# Design review: an antibody Fv against a thioredoxin family protein

The target was a thioredoxin family protein from a Flavobacteriales bacterium.

Target sequence: MFTKKNYISLFIIFLLSYNSYSQKEGWLTGFPDVFEKSIKENKPIMANFTGSDWCGWCIRLDKAVFQTEEFKKWAKENVILLELDFPRRKKLEPNLEATNNELQNIFQVRGFPTVWIFSVTKTEDDKFSINANLSNPFQKMGYMGSAKDFISKADYIIEKMNEIY

Starting Fv, with VH and VL each numbered sequentially: VH: EVQLVESGGGLVKPGGSLKLSCAASGFTTSTYYLSWVRQSPEKRLEWVAEVDPDGDNKYYPDTLTGRFTISRDNAKNTLYLEMTSLRSEDTAMYYCASRDGSIEYWGQGTLVTVSA VL: DIVMTQSPSSLAVSVGEKVTMSCRSSQSLYYTRSKLDRLAWFQQKPGQSPKMLIYWASNRYSGVPDRFTGSGSGTDFTLTISSVQAEDLAVYYCKQDLDLPTFGGGTKLEIK

This is the structural model for those sequences.
């Protein structure tokens, strides 16, 4: 069905470790710590590529989905939330900016919002392998105006990922 | 620097179809949303459709859903609007617009007239 | 949808006069995370397409003369032209992009 050539293998150097901290709303930053948490809790990562201070569709998604109690309850049980912010009115800490840019390049994200649901596996040489299909990106979501619809799509994606990975 | 040139407008009968094009230049490949906005003969402006930079996410007002389809071909730097089941109230100047955050650039428009 | 209401629908002034026009939204355009009101003003001169004047309620777009000032917050916004010039003959539109984009009905500025 899916072959190894459709997956991204990401080898992230340990020396680029960045400590995640809890953000309001339950979103984490920094992918090395988020990857470890994903493996430990056996939950996929939901990564939101966003422009928090300029992106209109990102703001609409936040208001319609991420700020709802329905989504917050679902997310706590089902995913590790990763924020990948690309602000224009403030500067990020340089290491955080660098890691956000690296994931943007890996997932080939060109527009915001873009939401990816993916899993990670630790390789034999203590690097991470990202389970994502870039050729047929069924794990990718954009703006949706309803938390119910967003959750339904996310559940479908996770179920399909469990069949493949 | 950003240039947007619309084409494909014309006279069409009610119930007909029409496909508009917008040739875009001066873009980097990474950031621009593309949209269609129309202006009625009464000079009212109405957002019609928008598509994200990848072409994957497409947005419409509820009143136009199912009749209009936006798409983009990034290899040709061209935006399209396919309109079906056209009605007299669809008569308007159709503008192509690009958006990077809140900053917008508009083309000069192409006129669509729906008349028996 | 957020309804945008502009007033007056038209006005006529002499060159050099101060002009003020209003835009009201049916709900607040303020977004707490960005701390910005998602309101823009556009100018459409006769025979031309709309061009951006103001974004985020009060920020002049590059090349827009100092006589154009955007102000207001929340649901009430104002475009002011401190000393009208002949080339300011246009229809002025406000637009919100906090939600699905919507425009006001426009204010037509005429020069006596």
């Amino acid at each position: 069905m899916f072959t190894k050539k459709n997956y991204i293998s990401l080898f992230i150097i340990f020396l680029l470790s960045y400590n995640s901290y809890s953000q309001k709303e339950g979103w984490l930053t920094g992918f090395p710590d988020v990857f470890e948490k994903s493996i430990k809790e056996n939950k996929p990562i939901m990564a939101n590529f966003t422009g928090s201070d300029w992106c209109g569709w990102c703001i609409r998604l936040d208001k319609a989905v991420f700020q709802t109690e329905e989504f917050k309850k679902w997310a706590k049980e089902n995913v590790i939330l990763l924020e990948l912010d690309f602000p224009r009115r403030k500067k990020l800490e340089p290491n955080l900016e660098a890691t956000n840019n690296e994931l943007q390049n890996i997932f080939q994200v060109r527009g915001f919002p873009t939401v990816w649901i993916f899993s990670v596996t630790k390789t034999e040489d203590d690097k991470f392998s990202i389970n994502a299909n870039l050729s047929n990106p069924f794990q990718k979501m954009g703006y949706m105006g309803s938390a119910k619809d967003f959750i339904s799509k996310a559940d479908y994606i996770i179920e399909k990922m469990n069949e493949i990975y | 620097e950003v240039q947007l040139v619309e084409s494909g407008g014309g006279l069409v009968k009610p119930g007909g179809s029409l496909k508009l094009s917008c040739a875009a230049s001066g873009f980097t490949t990474s950031t621009y949303y593309l949209s269609w906005v129309r202006q009625s003969p009464e000079k009212r402006l109405e957002w019609v459709a928008e598509v994200d930079p990848d072409g994957d996410n497409k947005y419409y007002p509820d009143t136009l859903t199912g009749r209009f389809t936006i798409s983009r071909d990034n290899a040709k730097n061209t935006l399209y609007l396919e309109m079906t089941s056209l009605r007299s109230e669809d008569t308007a100047m159709y503008y192509c617009a690009s958006r990077d955050g809140s900053i917008e650039y508009w083309g000069q428009g192409t006129l669509v007239t729906v008349s028996a | 949808d957020i309804v945008m209401t502009q007033s007056p629908s038209s006005l006529a002034v002499s060159v050099g006069e101060k002009v003020t026009m209003s835009c009201r939204s049916s709900q607040s355009l303020y977004y707490t995370r960005s701390k910005l009101d998602r309101l823009a003003w556009f100018q459409q001169k006769p025979g031309q397409s709309p061009k951006m004047l103001i974004y985020w309620a009060s920020n002049r777009y590059s090349g827009v003369p100092d006589r154009f000032t955007g102000s207001g917050s929340g649901t009430d916004f104002t475009l002011t032209i401190s000393s009208v010039q002949a080339e300011d003959l246009a229809v002025y539109y406000c637009k919100q992009d906090l939600d699905l984009p919507t425009f006001g009905g426009g204010t037509k500025l005429e020069i006596k």

All structures and binding outcomes described here were predicted by computation, and none was measured.

## Design 1: VL p.Tyr31Ile

Isoleucine replaced VL Tyr31, which lay against target Ile59 and Lys63 and hydrogen-bonded to Asp62. Put simply, this CDR-L1 mutation made the Fv stick less tightly in the prediction. No reliable pose emerged to explain why, and the starting Fv remained the template.

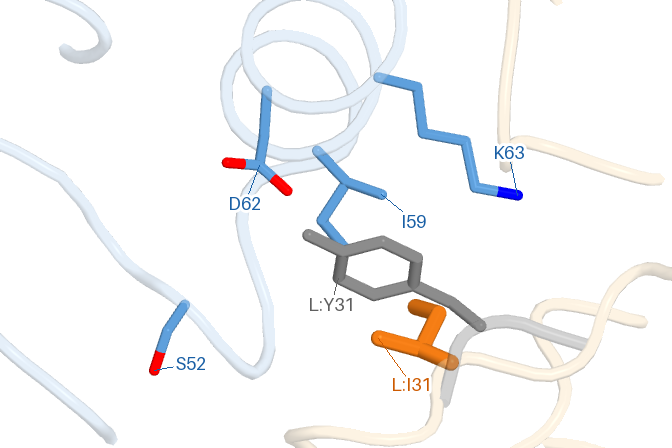
VL p.Tyr31Ile, with the old side chain gray, the new one orange, and target Ile59, Asp62 and Lys63 blue. Only one of the repeated predictions is pictured each time, with dashes for its possible hydrogen bonds; the text follows the consensus of the predictions, so the two can differ.

## Design 2: VL p.Tyr31Phe

Phenylalanine removed only the hydroxyl of the same tyrosine, the partner of target Asp62. Relative to the template, the mutation scarcely altered the predicted association and was not kept. The ring still rested on target Ile59, suggesting that aromatic packing mattered more than the hydrogen bond.

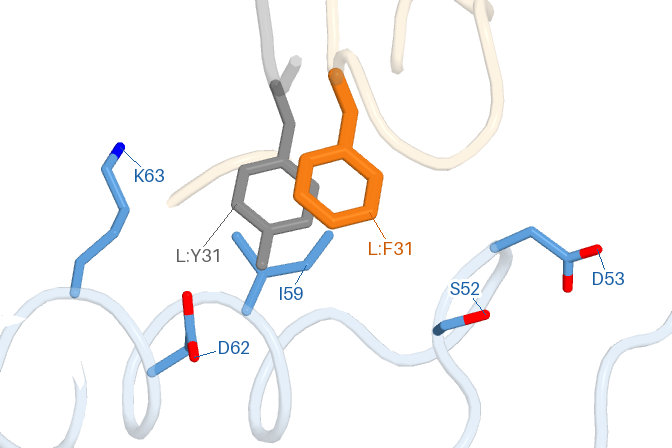
VL p.Tyr31Phe beside target Ile59, Asp62 and Lys63.

## Design 3: VH p.Tyr59Lys

In CDR-H2, VH Tyr59, which packed against target Trp57 and Tyr143, became lysine. According to the structural model, binding decreased, and the mutation was dropped. The pose was uncertain, but a flexible, charged chain probably suited these aromatic neighbours poorly.

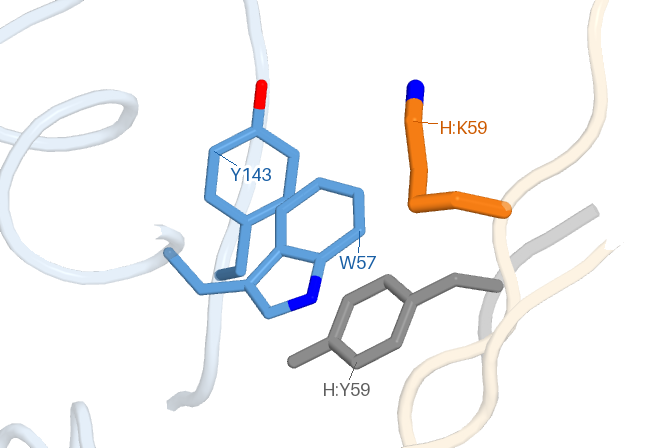
VH p.Tyr59Lys with target Trp57 and Tyr143.

## Design 4: VL p.Leu100Ser

Serine replaced VL Leu100, a CDR-L3 contact with target Trp57. Predicted binding afterwards was, tentatively, unchanged, and the template stood. Serine only grazed target Trp57 and Arg60, and VH Tyr33 lost its packing on that tryptophan, so the leucine's bulk appeared dispensable.

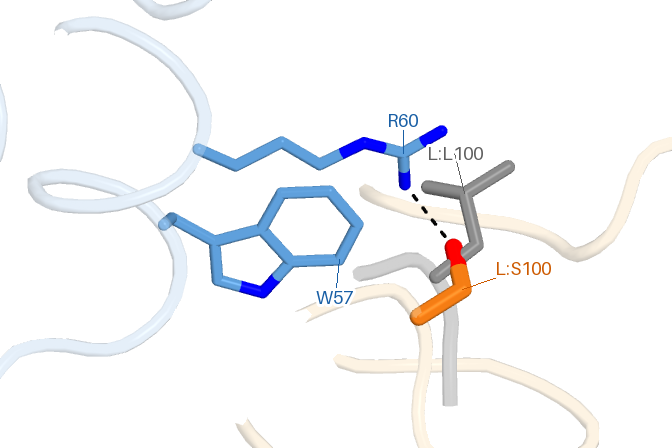
VL p.Leu100Ser near target Trp57 and Arg60.

## Design 5: VH p.Asp100Thr

VH Asp100 in CDR-H3, salt-bridged to target Arg88, became threonine. The takeaway was that predicted binding deteriorated, so aspartate stayed. No dependable pose was available, but losing the charge pair was a plausible cause.

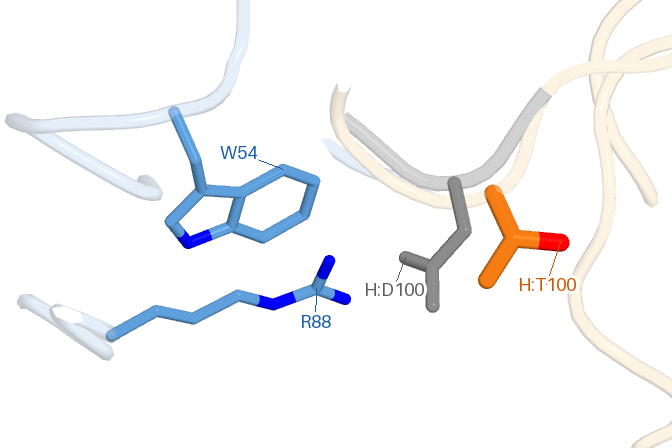
VH p.Asp100Thr with target Trp54 and Arg88.

## Design 6: VH p.Pro53Gln and VH p.Asn57Gln

Two CDR-H2 residues became glutamine: VH Pro53, which rested on target Arg110 and Gly111, and VH Asn57, which brushed target Gly142. In short, the pair made the modelled Fv stick more tightly, and this design became the template.

VH Gln53 made only light contacts, while VH Gln57 packed against target Gly142 and hydrogen-bonded to the backbone of Pro113 and Tyr143. The longer amide's reach may have helped, but neither mutation was tested alone.

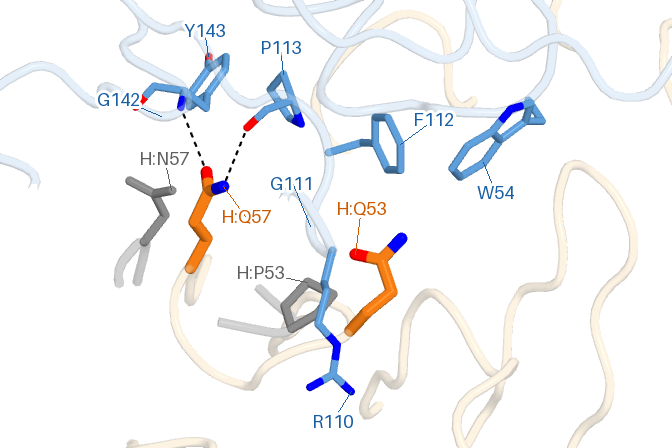
VH p.Pro53Gln and VH p.Asn57Gln with target Arg110, Gly111, Pro113, Gly142 and Tyr143.

## Design 7: VL p.Arg38Tyr

Tyrosine replaced VL Arg38, which leaned on target Ile59 from CDR-L1. Compared with the template, the computed association was about the same, and the design was set aside. Tyrosine kept that contact and bonded to the backbone of target Asp53, apparently an even trade.

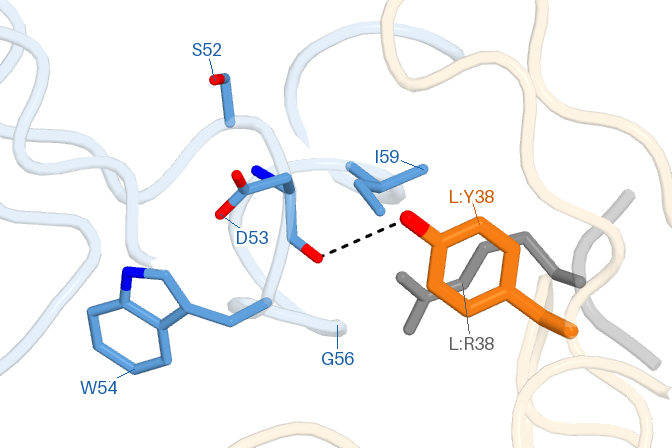
VL p.Arg38Tyr beside target Asp53 and Ile59.

## Design 8: VH p.Thr31Arg and VL p.Arg38Tyr

The same mutation beside target Ile59 was paired with arginine in place of VH Thr31, a CDR-H1 residue with no consistent contact. The structural model indicated increased binding, and both were carried forward.

VH Arg31 formed a backbone hydrogen bond with target Arg88 despite their like charges. VL Tyr38 stayed on target Ile59, while VH Gln57 lost both hydrogen bonds. Since the tyrosine alone had been neutral, the arginine probably supplied the gain, by itself or in combination.

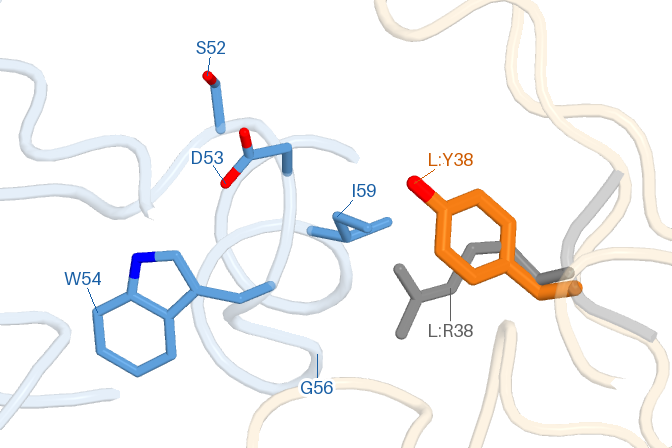
VL p.Arg38Tyr with target Asp53, Trp54 and Ile59.

## Design 9: VL p.Tyr31Gly and VL p.Tyr38Asp

VL Tyr31 and VL Tyr38 became glycine and aspartate. Both had touched target Ile59, and the first also Asp62 and Lys63. Predicted binding after the pair was, tentatively, much reduced, and the template was retained. The pose was unresolved, but stripping two rings from this helical patch probably cost packing.

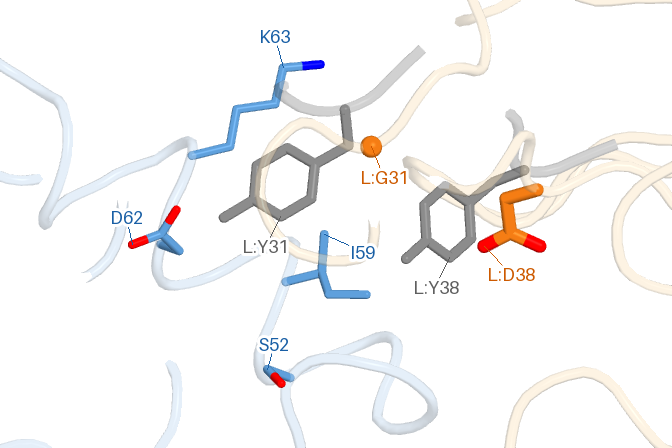
VL p.Tyr31Gly and VL p.Tyr38Asp near target Ile59, Asp62 and Lys63.

## Design 10: VH p.Asp56Asn and VL p.Tyr31Val

Asparagine replaced VH Asp56, the CDR-H2 salt-bridge partner of target Lys140, and valine replaced VL Tyr31 on the target helix. The upshot was that computed binding deteriorated sharply, and neither was kept. Without a trustworthy pose or separate tests, the lost charge and lost ring could not be weighed apart.

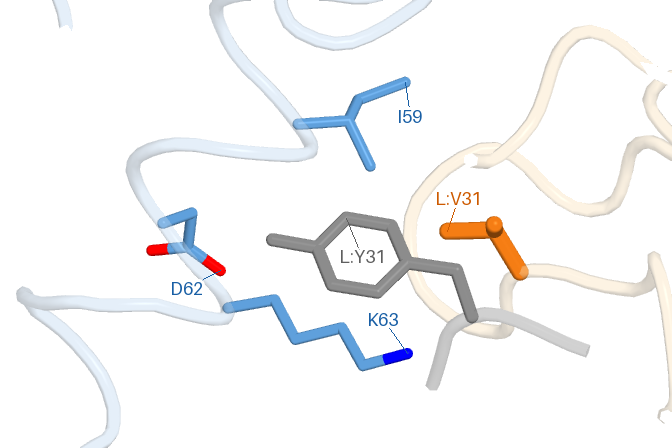
VL p.Tyr31Val with target Ile59, Asp62 and Lys63.

## Design 11: VL p.Leu98Arg

VL Leu98 in CDR-L3, which lay against target Lys63, became arginine. Put simply, the Fv was predicted to stick less tightly, so leucine stayed. Arginine merely skimmed target Ile59, Arg60 and Lys63, probably sacrificing packing while bringing positive charge near two basic residues.

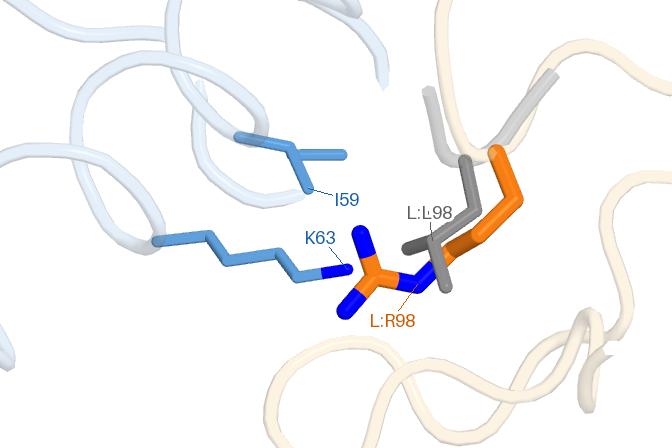
VL p.Leu98Arg beside target Ile59 and Lys63.

## Design 12: VH p.Tyr59Ile and VH p.Asp100Val

Isoleucine replaced VH Tyr59 against target Trp57 and Tyr143, and valine replaced VH Asp100, by then salt-bridged to target Arg88 and Arg89. Relative to the template, the pair greatly weakened the predicted association and was discarded.

Isoleucine retained both aromatic partners, whereas valine made no lasting contact. The missing salt bridges probably contributed, consistent with design 5, though losing the ring may also have mattered.

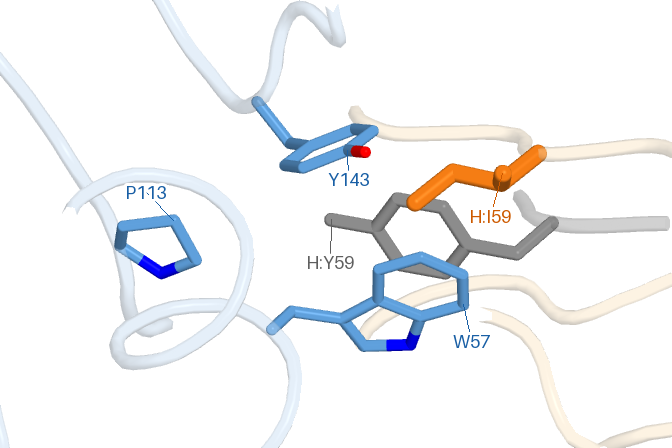
VH p.Tyr59Ile with target Trp57, Pro113 and Tyr143.

## Design 13: VH p.Ser102Phe and VL p.Tyr31Ile

VH Ser102, which grazed target Trp54 from CDR-H3, became phenylalanine, while VL Tyr31 on the target helix became isoleucine. In the structural model, binding decreased, leaving the template unchanged.

Phenylalanine packed against target Trp54, Cys55, Gly56 and Ile59, but isoleucine held no stable contact. The isoleucine had been unfavorable alone and could explain the loss; the phenylalanine's own effect remained unknown.

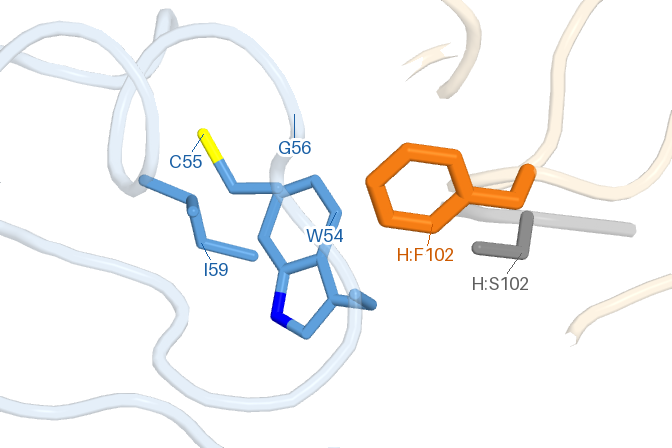
VH p.Ser102Phe with target Trp54, Cys55, Gly56 and Ile59.

## Design 14: VH p.Tyr33Phe

Phenylalanine replaced VH Tyr33 in CDR-H1, which touched target Trp57 and hydrogen-bonded to the backbone of Phe112. Predicted binding afterwards was, tentatively, much improved, and this became the template.

The ring now packed against target Trp54, Cys55 and Trp57. Shedding the hydroxyl may have let it settle into this largely nonpolar patch, outweighing the lost bond.

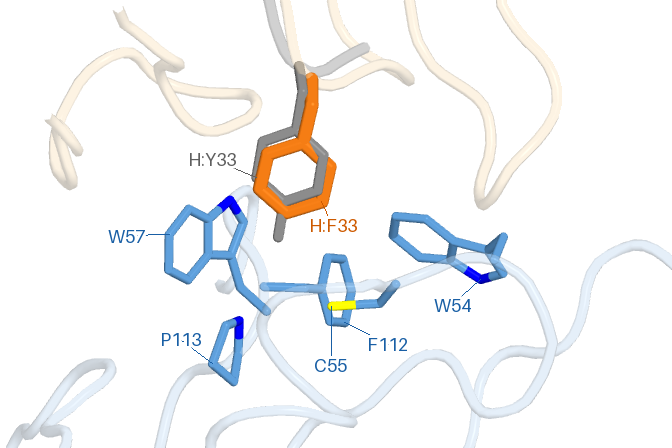
VH p.Tyr33Phe among target Trp54, Cys55, Trp57 and Phe112.

## Design 15: VH p.Gly101Met

VH Gly101 in CDR-H3, joined to target Trp54 by a hydrogen bond between backbones, became methionine. The takeaway was that modelled binding improved, and the mutation was adopted.

Methionine preserved the bond and added packing on target Trp54, Cys55 and Gly56, probably filling space that glycine had left empty. VH Ser102 also gained a hydrogen bond to target Arg89, although VH Phe33 lost contact with target Trp54.

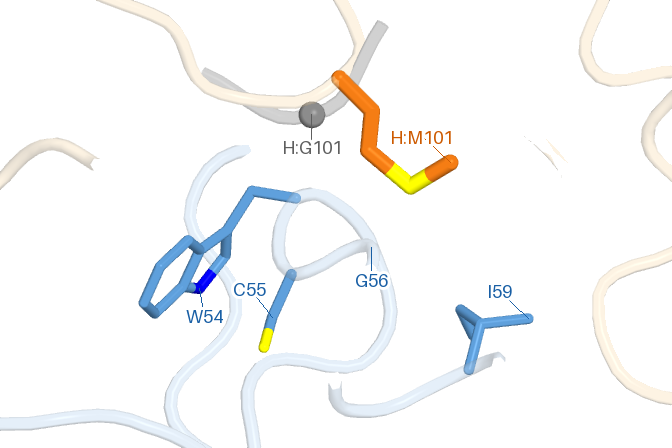
VH p.Gly101Met beside target Trp54, Cys55 and Gly56.

## Design 16: VH p.Tyr59Glu and VL p.Tyr31Asn

Glutamate replaced VH Tyr59 at target Trp57 and Tyr143, and asparagine replaced VL Tyr31 at target Ile59, Asp62 and Lys63. In short, the pair made the Fv stick far less tightly in the prediction and was dropped.

Glutamate kept only target Trp57, and asparagine only the hydrogen bond to target Asp62. Lost ring packing at either position could have been responsible.

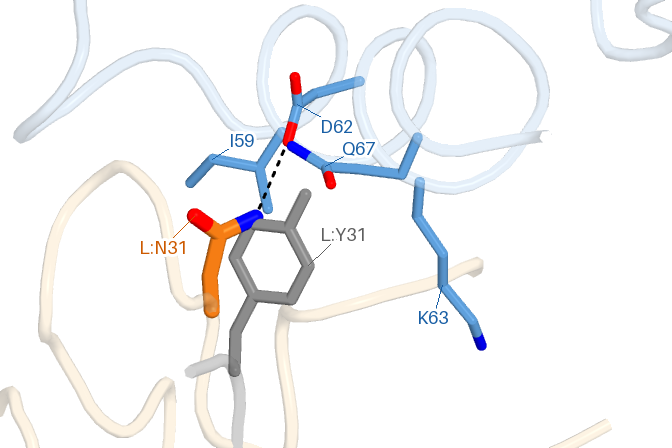
VL p.Tyr31Asn with target Ile59, Asp62 and Lys63.

## Design 17: VH p.Tyr59Gln

VH Tyr59, still against target Trp57 and Tyr143, was changed alone to glutamine. Relative to the template, this greatly weakened the computed association, so tyrosine stayed. Like glutamate, neutral glutamine lost target Tyr143, suggesting that missing packing was costly even without an added charge.

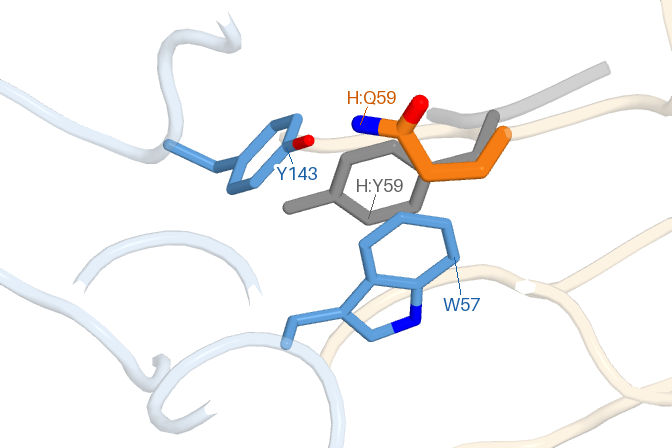
VH p.Tyr59Gln near target Trp57 and Tyr143.

## The mutations carried forward

Design 15 was the overall best, with predicted binding far better than the start and a confidently modelled interface. It carried VH p.Thr31Arg, p.Tyr33Phe, p.Pro53Gln, p.Asn57Gln and p.Gly101Met, plus VL p.Arg38Tyr.

Final Fv: VH: EVQLVESGGGLVKPGGSLKLSCAASGFTTSRYFLSWVRQSPEKRLEWVAEVDQDGDQKYYPDTLTGRFTISRDNAKNTLYLEMTSLRSEDTAMYYCASRDMSIEYWGQGTLVTVSA VL: DIVMTQSPSSLAVSVGEKVTMSCRSSQSLYYTRSKLDYLAWFQQKPGQSPKMLIYWASNRYSGVPDRFTGSGSGTDFTLTISSVQAEDLAVYYCKQDLDLPTFGGGTKLEIK

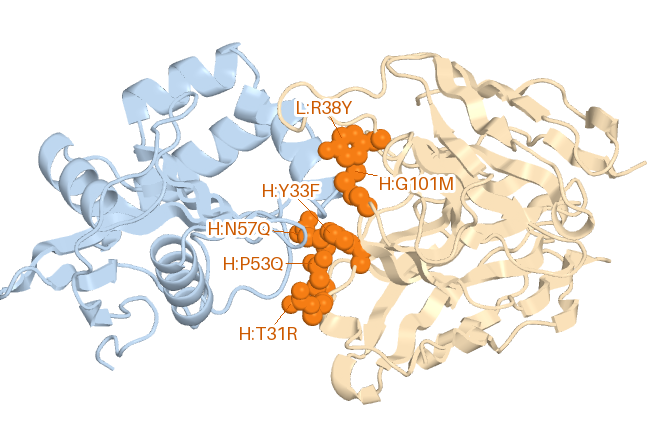
The final complex, with the target pale blue, the Fv pale orange and the mutated side chains as orange spheres.

## What this target wanted from a binder

The predictions favored nonpolar packing on the target stretch from Trp54 to Trp57, supplied by phenylalanine at VH 33 and methionine at VH 101. They also favored tyrosine at VH 59 against target Trp57 and Tyr143, an aromatic ring at VL 31 against target Ile59, and aspartate at VH 100 facing target Arg88 and Arg89. Glutamines at VH 53 and 57 were supported only as a pair, and VH Arg31 only alongside VL Tyr38. VL 100 tolerated serine.

The predictions argued against giving up the rings at VH 59 or VL 31, removing the charge at VH 100, or placing arginine at VL 98 beside the target's basic residues.